# Designing a minibinder against the 14 kDa subunit of replication protein A

A surface that mixes exposed hydrocarbon with charge poses a double problem: a binder must fit closely against the nonpolar groups while leaving the charged ones with water or a suitable partner. This site on the replication protein A 14 kDa subunit is such a surface, with an aliphatic helix face flanked by phenylalanines and charged loops.

Target sequence: MVDVMELPKSRINASMLSQFIDRPVCFVGRLEKIHPTGKMFILSDGEGKNGTVELMEPLDEEISGIVEVVGRVTAKATIMCSSYVQFREDNNPFDLGLYNEAVKIIHEFPQFFPFRVQNES

Starting minibinder, 89 residues: SPSAEENAERIDEKARKLGFSEEQIEQFKENAQSLEDYARKLSPEAREKLLKRIENQLDYAIEEPDGADPRVLAPLLIIAYALIAVAAQ

This is the structural model for those sequences.
Amino acid sequence: MVDVMELPKSRINASMLSQFIDRPVCFVGRLEKIHPTGKMFILSDGEGKNGTVELMEPLDEEISGIVEVVGRVTAKATIMCSSYVQFREDNNPFDLGLYNEAVKIIHEFPQFFPFRVQNES
Amino acid sequence: SPSAEENAERIDEKARKLGFSEEQIEQFKENAQSLEDYARKLSPEAREKLLKRIENQLDYAIEEPDGADPRVLAPLLIIAYALIAVAAQ
């Protein structure tokens, strides 16, 4: 049973990747590039910084726009993707900059959010 | 102009449409108390603009339910409640 206040993964931006090596994370960004093999793509976060996403199997669909990736940060500070969701941006674009500000606030004040930001020492 | 209660009720309704429970909503409001100092640093105009940006994102998620995981929106809800609370002070 899923807890209604579920805190599954740390929500991070690209500047935080090196601090979350080997940890499960959630990364939201705008698709910038898909490698020709389909096994890697690049998302830019709300600060315009890039995160690299790796896939075990090549993408089997076209993706565009805003993508939410759940995965584990690798030793290279890339994200090994477990799953992803595309956001629809028909007439109302997702405010990635606002999301990025929320991510920064969550990490500055972790004890005041229902999400666990884990790996506190 | 809308009262703090009217603004909070408007945000509550959006949270319910996104699938958050009453217990989750109350927890967001409790957590928002800890962000009031952050919200107080903003000018009244900046708070109004930020609240509007947040409401637009919430409305987007309500209109496009296949897009965003509702949990990505919880931080925005907590910030919205903090903005409303400070505006009423």

All structures here are predicted, and every shift in binding is a computer model's judgment of them, with nothing measured.

At the start, binder helix 2 lies against target Ile105, Phe109 and Phe112. Helix 3 follows the target from Arg88 to Leu98, and a loop leads into helix 4, which covers target Tyr99, Ala102 and Ile106. Each mutant is built on the best design so far, called the parent, and is compared with it. Changes always refer to binder residues.

## Helix 4 and the loop before it

Gly67→Leu/Pro75→Ala gives a large predicted gain. In helix 4, Pro75 rests on target Ile106 and Phe115, whereas Ala75 sits against Ala102, Ile105 and Phe113. Loop position 67 only grazes the target with either residue. The binder also shifts: its Asp69 gains a salt bridge to target Arg11 and its Leu76 reaches target Ala102, while its Tyr60 loses contact with target Arg88 and its Gln57 stops packing against target Asp95.

Alanine is smaller than proline and restores a backbone NH, so it plausibly lets the helix settle differently on this nonpolar face. The two changes are not tested apart, however, and both pass into the new parent.

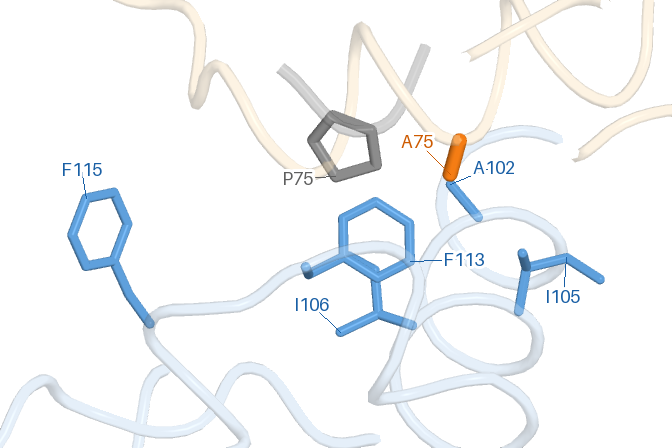
Pro75→Ala near target Ala102, Ile105, Ile106, Phe113 and Phe115, with the old side chain gray, the new one orange and target residues blue. In every panel, a dashed line is a polar contact in that particular model; the text counts only contacts that most of the models share.

With Ile79→Leu, the modelled interface improves. Both side chains reach from helix 4 to target Ile105, so the contacts alone do not explain the gain. Leucine branches farther from the backbone and generally suits helices better, which may ease the fit. Leu79 is carried forward.

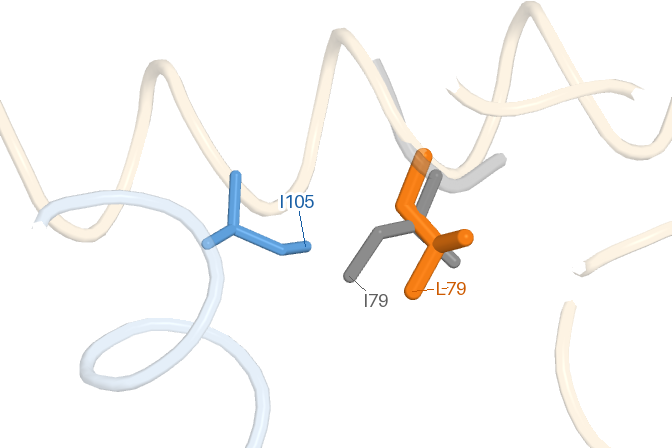
Ile79→Leu beside target Ile105.

Arg71→Glu ranks about level with the parent. Arg71, in helix 4, touches target Phe113 and lies near the like charge of target Arg11. Glutamate removes that pairing and contacts target Ile106 as well as Phe113. The apparent repulsion may therefore cost little, and the parent keeps its arginine.

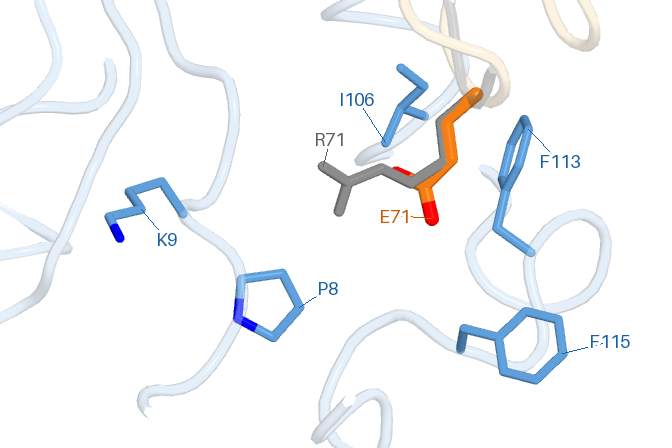
Arg71→Glu with target Lys9, Ile106, Phe113 and Phe115.

## Around target Phe112 and Phe113

Asn31→Lys/Arg71→Glu brings no appreciable predicted gain or loss. In helix 2, Lys31 keeps the asparagine's contact with target Phe112 and adds a hydrogen bond to its backbone, while Glu71 stays against target Phe113. A new hydrogen bond replaces bonds to water, which may be why it need not pay. Neither change is kept.

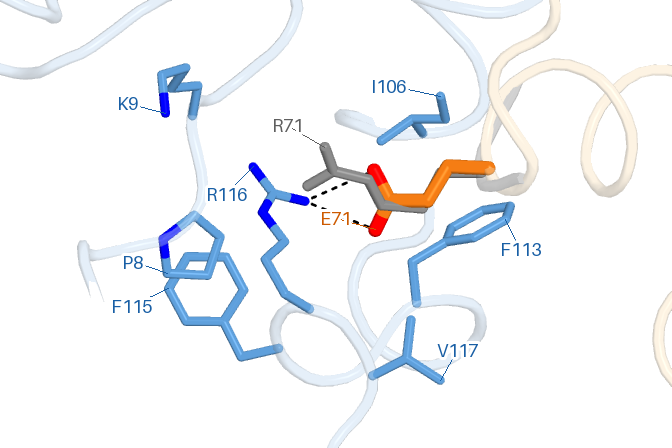
Arg71→Glu in the double mutant, with target Lys9, Ile106, Phe113, Phe115 and Arg116.

Asn31→Met likewise leaves the ranking much as it is. Methionine lies against target Phe112 just as asparagine does. Although a thioether is generally a good neighbor for an aromatic ring, it offers no evident advantage here, and Asn31 stays.

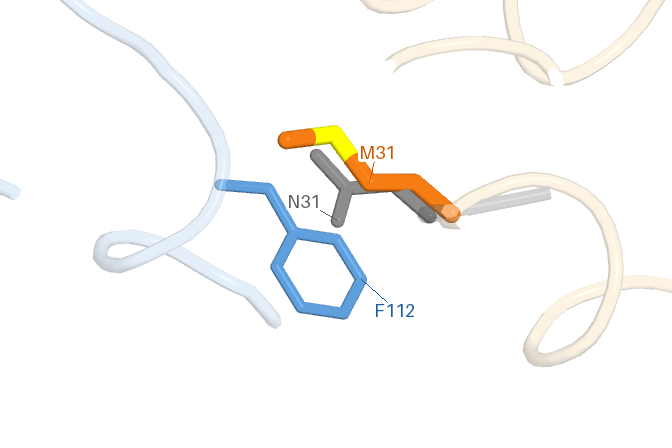
Asn31→Met next to target Phe112.

## The polar contacts of helices 2 and 3

Under Arg53→His/Glu64→Asp, the modelled interface deteriorates sharply. Arg53 in helix 3 forms a salt bridge with target Asp95, which the shorter, mostly neutral histidine scarcely reaches. In the loop, Asp64 preserves the glutamate's salt bridge to target Arg88. Binder Ser34 also loses contact with target Phe112. The broken ion pair is a plausible contributor, but this pair of changes cannot establish that, and both are dropped.

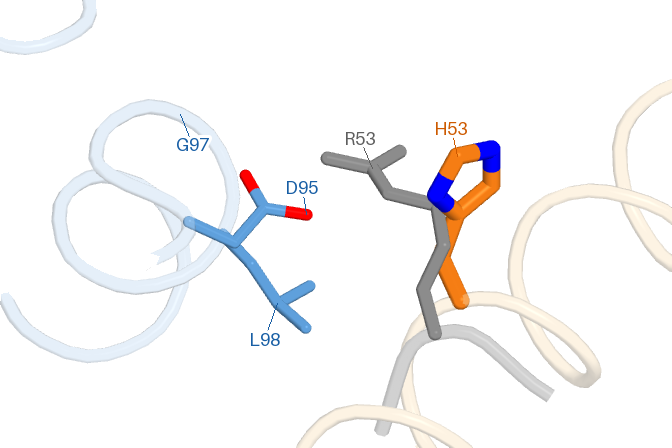
Arg53→His with target Asp95, Gly97 and Leu98.

Ser34→Asp/Tyr38→Arg is roughly equal to the parent by the score. On helix 2, Asp34 retains the serine's contacts with target Phe109 and Phe112. Tyr38 only brushes target Glu101, whereas Arg38 forms a salt bridge with target Glu108. Ion pairs at an interface edge compete with water and often yield little, as may happen here. The parent is unchanged.

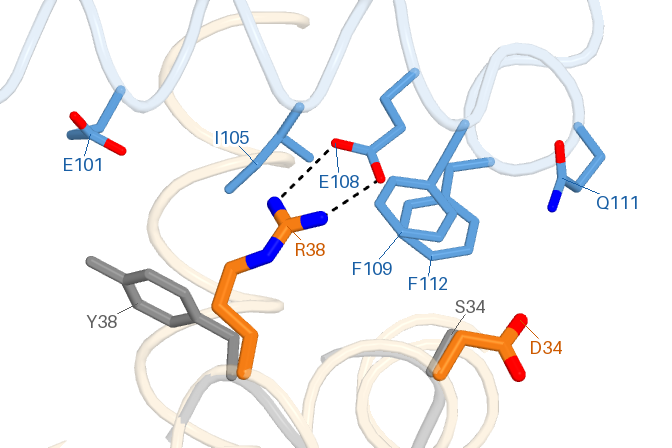
Ser34→Asp/Tyr38→Arg with target Glu101, Glu108, Phe109 and Phe112.

Arg53→Ala/Tyr60→Glu is predicted to diminish binding. Alanine gives up the salt bridge to target Asp95. Farther along helix 3, Glu60 still contacts target Asn92 and adds a hydrogen bond to it, but lacks the tyrosine's broad ring. Either change could be responsible, and together they make the helix more negative near a target carboxylate. Neither is retained.

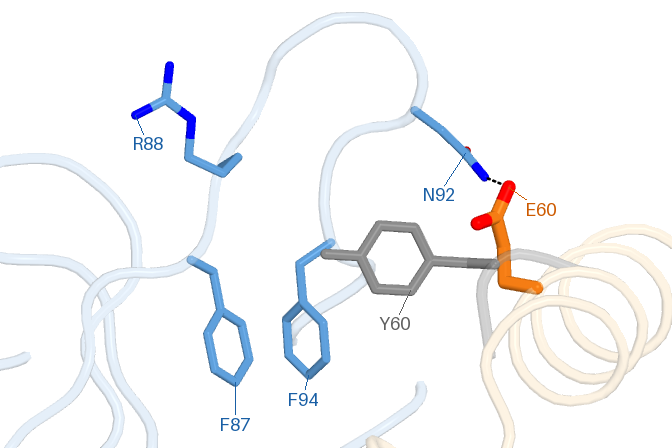
Tyr60→Glu among target Phe87, Arg88, Asn92 and Phe94.

Tyr38→His makes little difference to the ranking. The tyrosine's glancing contact with target Glu101 gives way to a histidine with no consistent partner, suggesting that this helix 2 position is peripheral. Tyr38 remains.

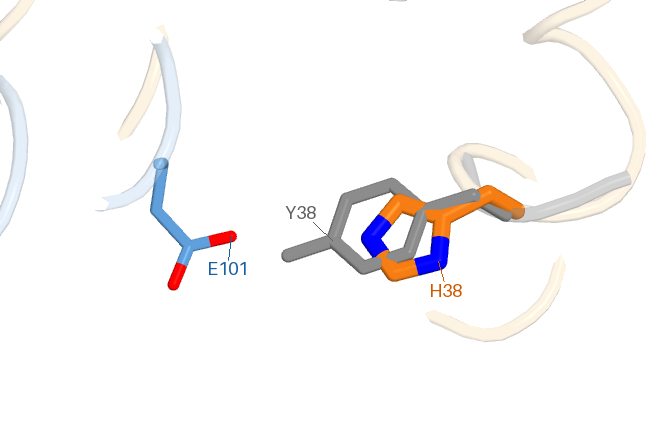
Tyr38→His and target Glu101.

Arg53→Tyr ranks far lower and is discarded. Tyrosine cannot reproduce the arginine's ion pair with target Asp95, and its rigid ring may be hard to accommodate. The mutant cannot be placed reliably on the target, however, so any structural explanation is tentative.

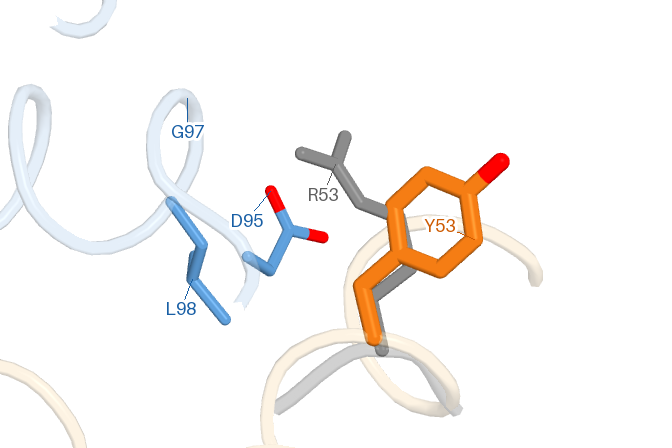
Arg53→Tyr with target Asp95, Gly97 and Leu98.

## From target Asp95 to Phe112

For Asn31→Trp/Ile54→Val, predicted binding holds about steady. The much larger Trp31 still meets target Phe112, the smaller Val54 in helix 3 still meets target Leu98, and binder Tyr60 adds a contact with target Pro93. Both positions seem tolerant of these size differences, although opposing effects could cancel. The parent stands.

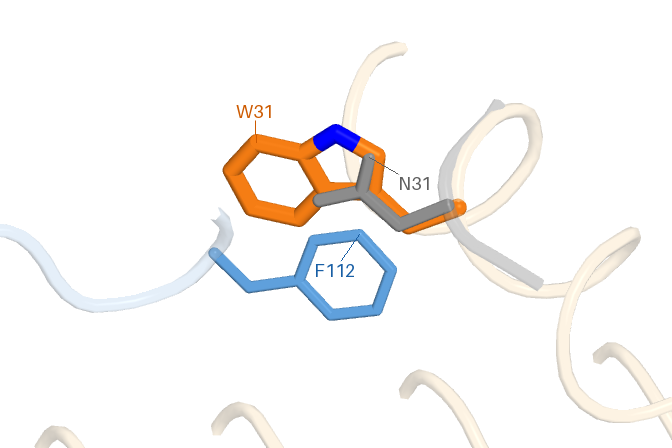
Asn31→Trp beside target Phe112.

Arg53→Ala/Asp69→Ala ranks alongside the parent. Two salt bridges disappear, from binder Arg53 to target Asp95 and from binder Asp69 to target Arg11, and the alanines hardly reach the target. Binder Leu35 gains a contact with target Phe112, but the contacts do not readily explain the even result.

The mutant is not kept, yet it qualifies the earlier losses at position 53. The bridge to target Asp95 is evidently dispensable in some settings, so the replacement residue and its accompanying changes probably matter too.

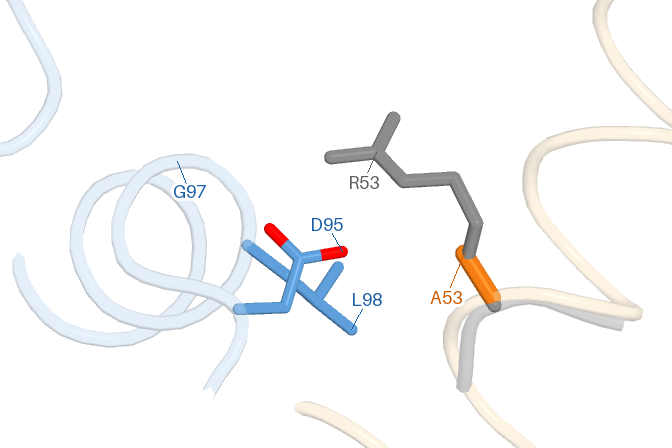
Arg53→Ala with target Asp95, Gly97 and Leu98.

Asn31→Ser is essentially neutral by the score, and Asn31 stays. Even this small side chain maintains contact with target Phe112. Taken with lysine, methionine and tryptophan, serine suggests that position 31 has little preference for size or polarity.

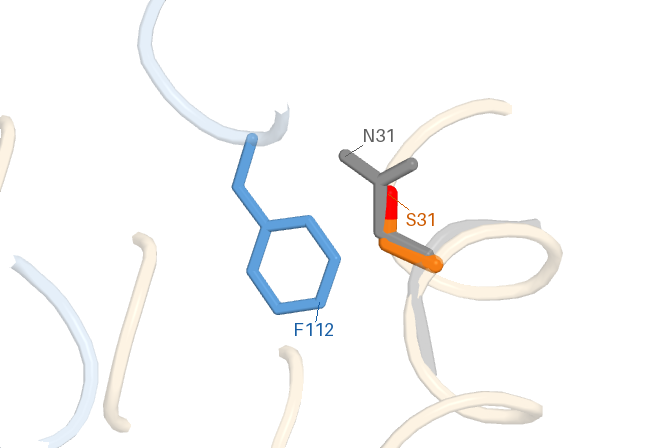
Asn31→Ser next to target Phe112.

## The target's helix face and its borders

Ala75→Tyr/Leu76→Val produces a predicted loss. Tyr75 keeps the alanine's contacts with target Ala102, Ile105 and Phe113 and extends to Glu101. Val76 holds on to target Leu98 but loses Ala102. The binder moves, rearranging helix 2 around target Phe109 and Phe112 and separating its own Tyr60 from target Asn92. A bulky ring may prop helix 4 away, or the shorter valine may leave a gap. Both changes are dropped.

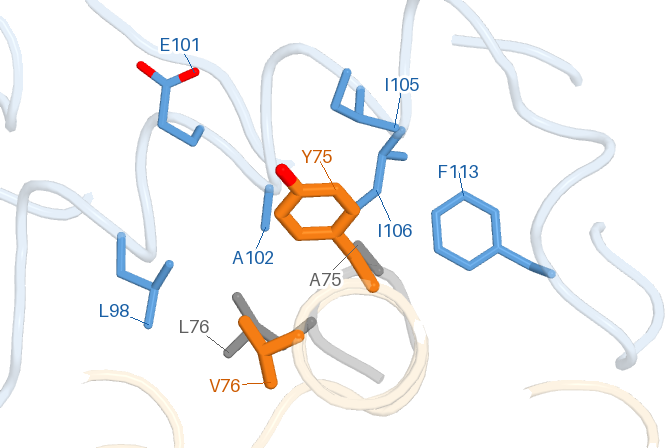
Ala75→Tyr/Leu76→Val with target Leu98, Glu101, Ala102, Ile105 and Phe113.

Glu64→Asn/Arg71→Trp is predicted to boost binding. Asn64 trades the glutamate's salt bridge with target Arg88 for a hydrogen bond, and binder Asp66 takes over the ion pair. Trp71 removes the positive charge near target Arg11 and lies against target Ile106 as well as Phe113. Binder Leu35 and Tyr60 gain contacts with target Phe112 and Phe87, respectively.

Glutamate at position 71 also removes the positive charge and can reach the same partners, without benefit. Any contribution from tryptophan therefore more likely comes from its broad nonpolar surface, though the reorganized loop could also account for the gain. Both changes enter the parent.

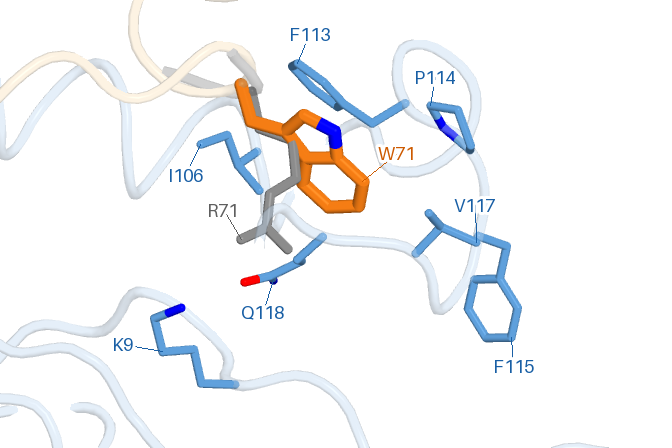
Arg71→Trp with target Lys9, Ile106, Phe113, Pro114 and Phe115.

Tyr38→His/Asn56→Leu scores about the same as this parent. Tyr38 has no stable partner here, and His38 merely skims target Phe109. In helix 3, the backbone of Asn56 hydrogen-bonds to target Asn92, whereas Leu56 makes no lasting contact. Binder Tyr60 and Leu67 also lose their packing against target Phe87 and Val85, respectively. These contacts appear to count for little on balance, and the changes are not adopted.

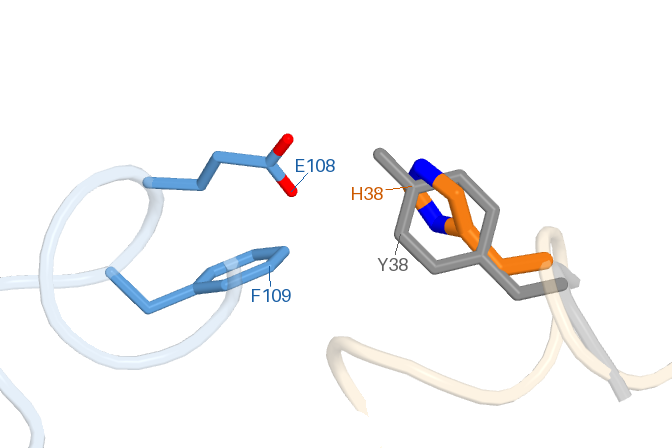
Tyr38→His with target Glu108 and Phe109.

## The interface as a whole

The best design carries Glu64→Asn/Gly67→Leu/Arg71→Trp/Pro75→Ala/Ile79→Leu. It ranks far higher than the start, and its interface is predicted with confidence.

Its sequence: SPSAEENAERIDEKARKLGFSEEQIEQFKENAQSLEDYARKLSPEAREKLLKRIENQLDYAIENPDLADPWVLAALLILAYALIAVAAQ

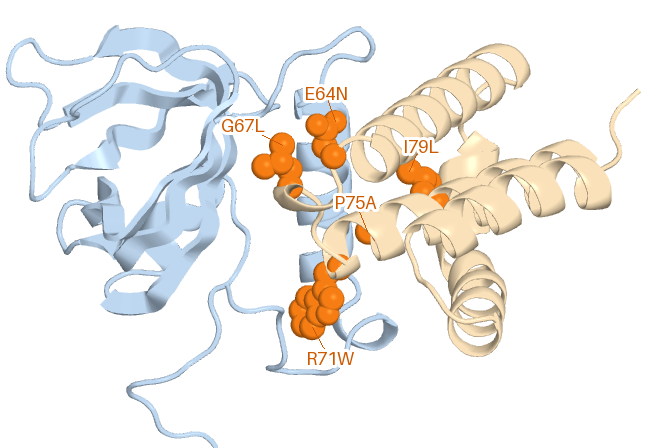
The final complex, with the target pale blue, the binder pale orange and side chains that differ from the start as orange spheres.

The predictions favor a closely fitted, nonpolar helix 4. That means a small residue at binder position 75 against target Ala102, Ile105 and Phe113, leucines at 76 and 79 along the target helix, and a broad aromatic at 71 over target Ile106 and Phe113. Of these preferences, only Leu79 rests on a change tested alone.

Around that core, the favored design places its Leu35 against target Phe109 and Phe112, its Tyr60 and Leu67 against target Phe87, and its polar Asn64 and Asp66 beside target Arg88. Arginine at binder position 53 is the safest choice opposite target Asp95, although alanine is tolerated in one pairing.

The predictions argue against tyrosine at 53 and against the combinations His53/Asp64, Ala53/Glu60 and Tyr75/Val76. Binder positions 31 and 38 accept varied side chains, and added polar contacts there bring no evident gain in predicted binding.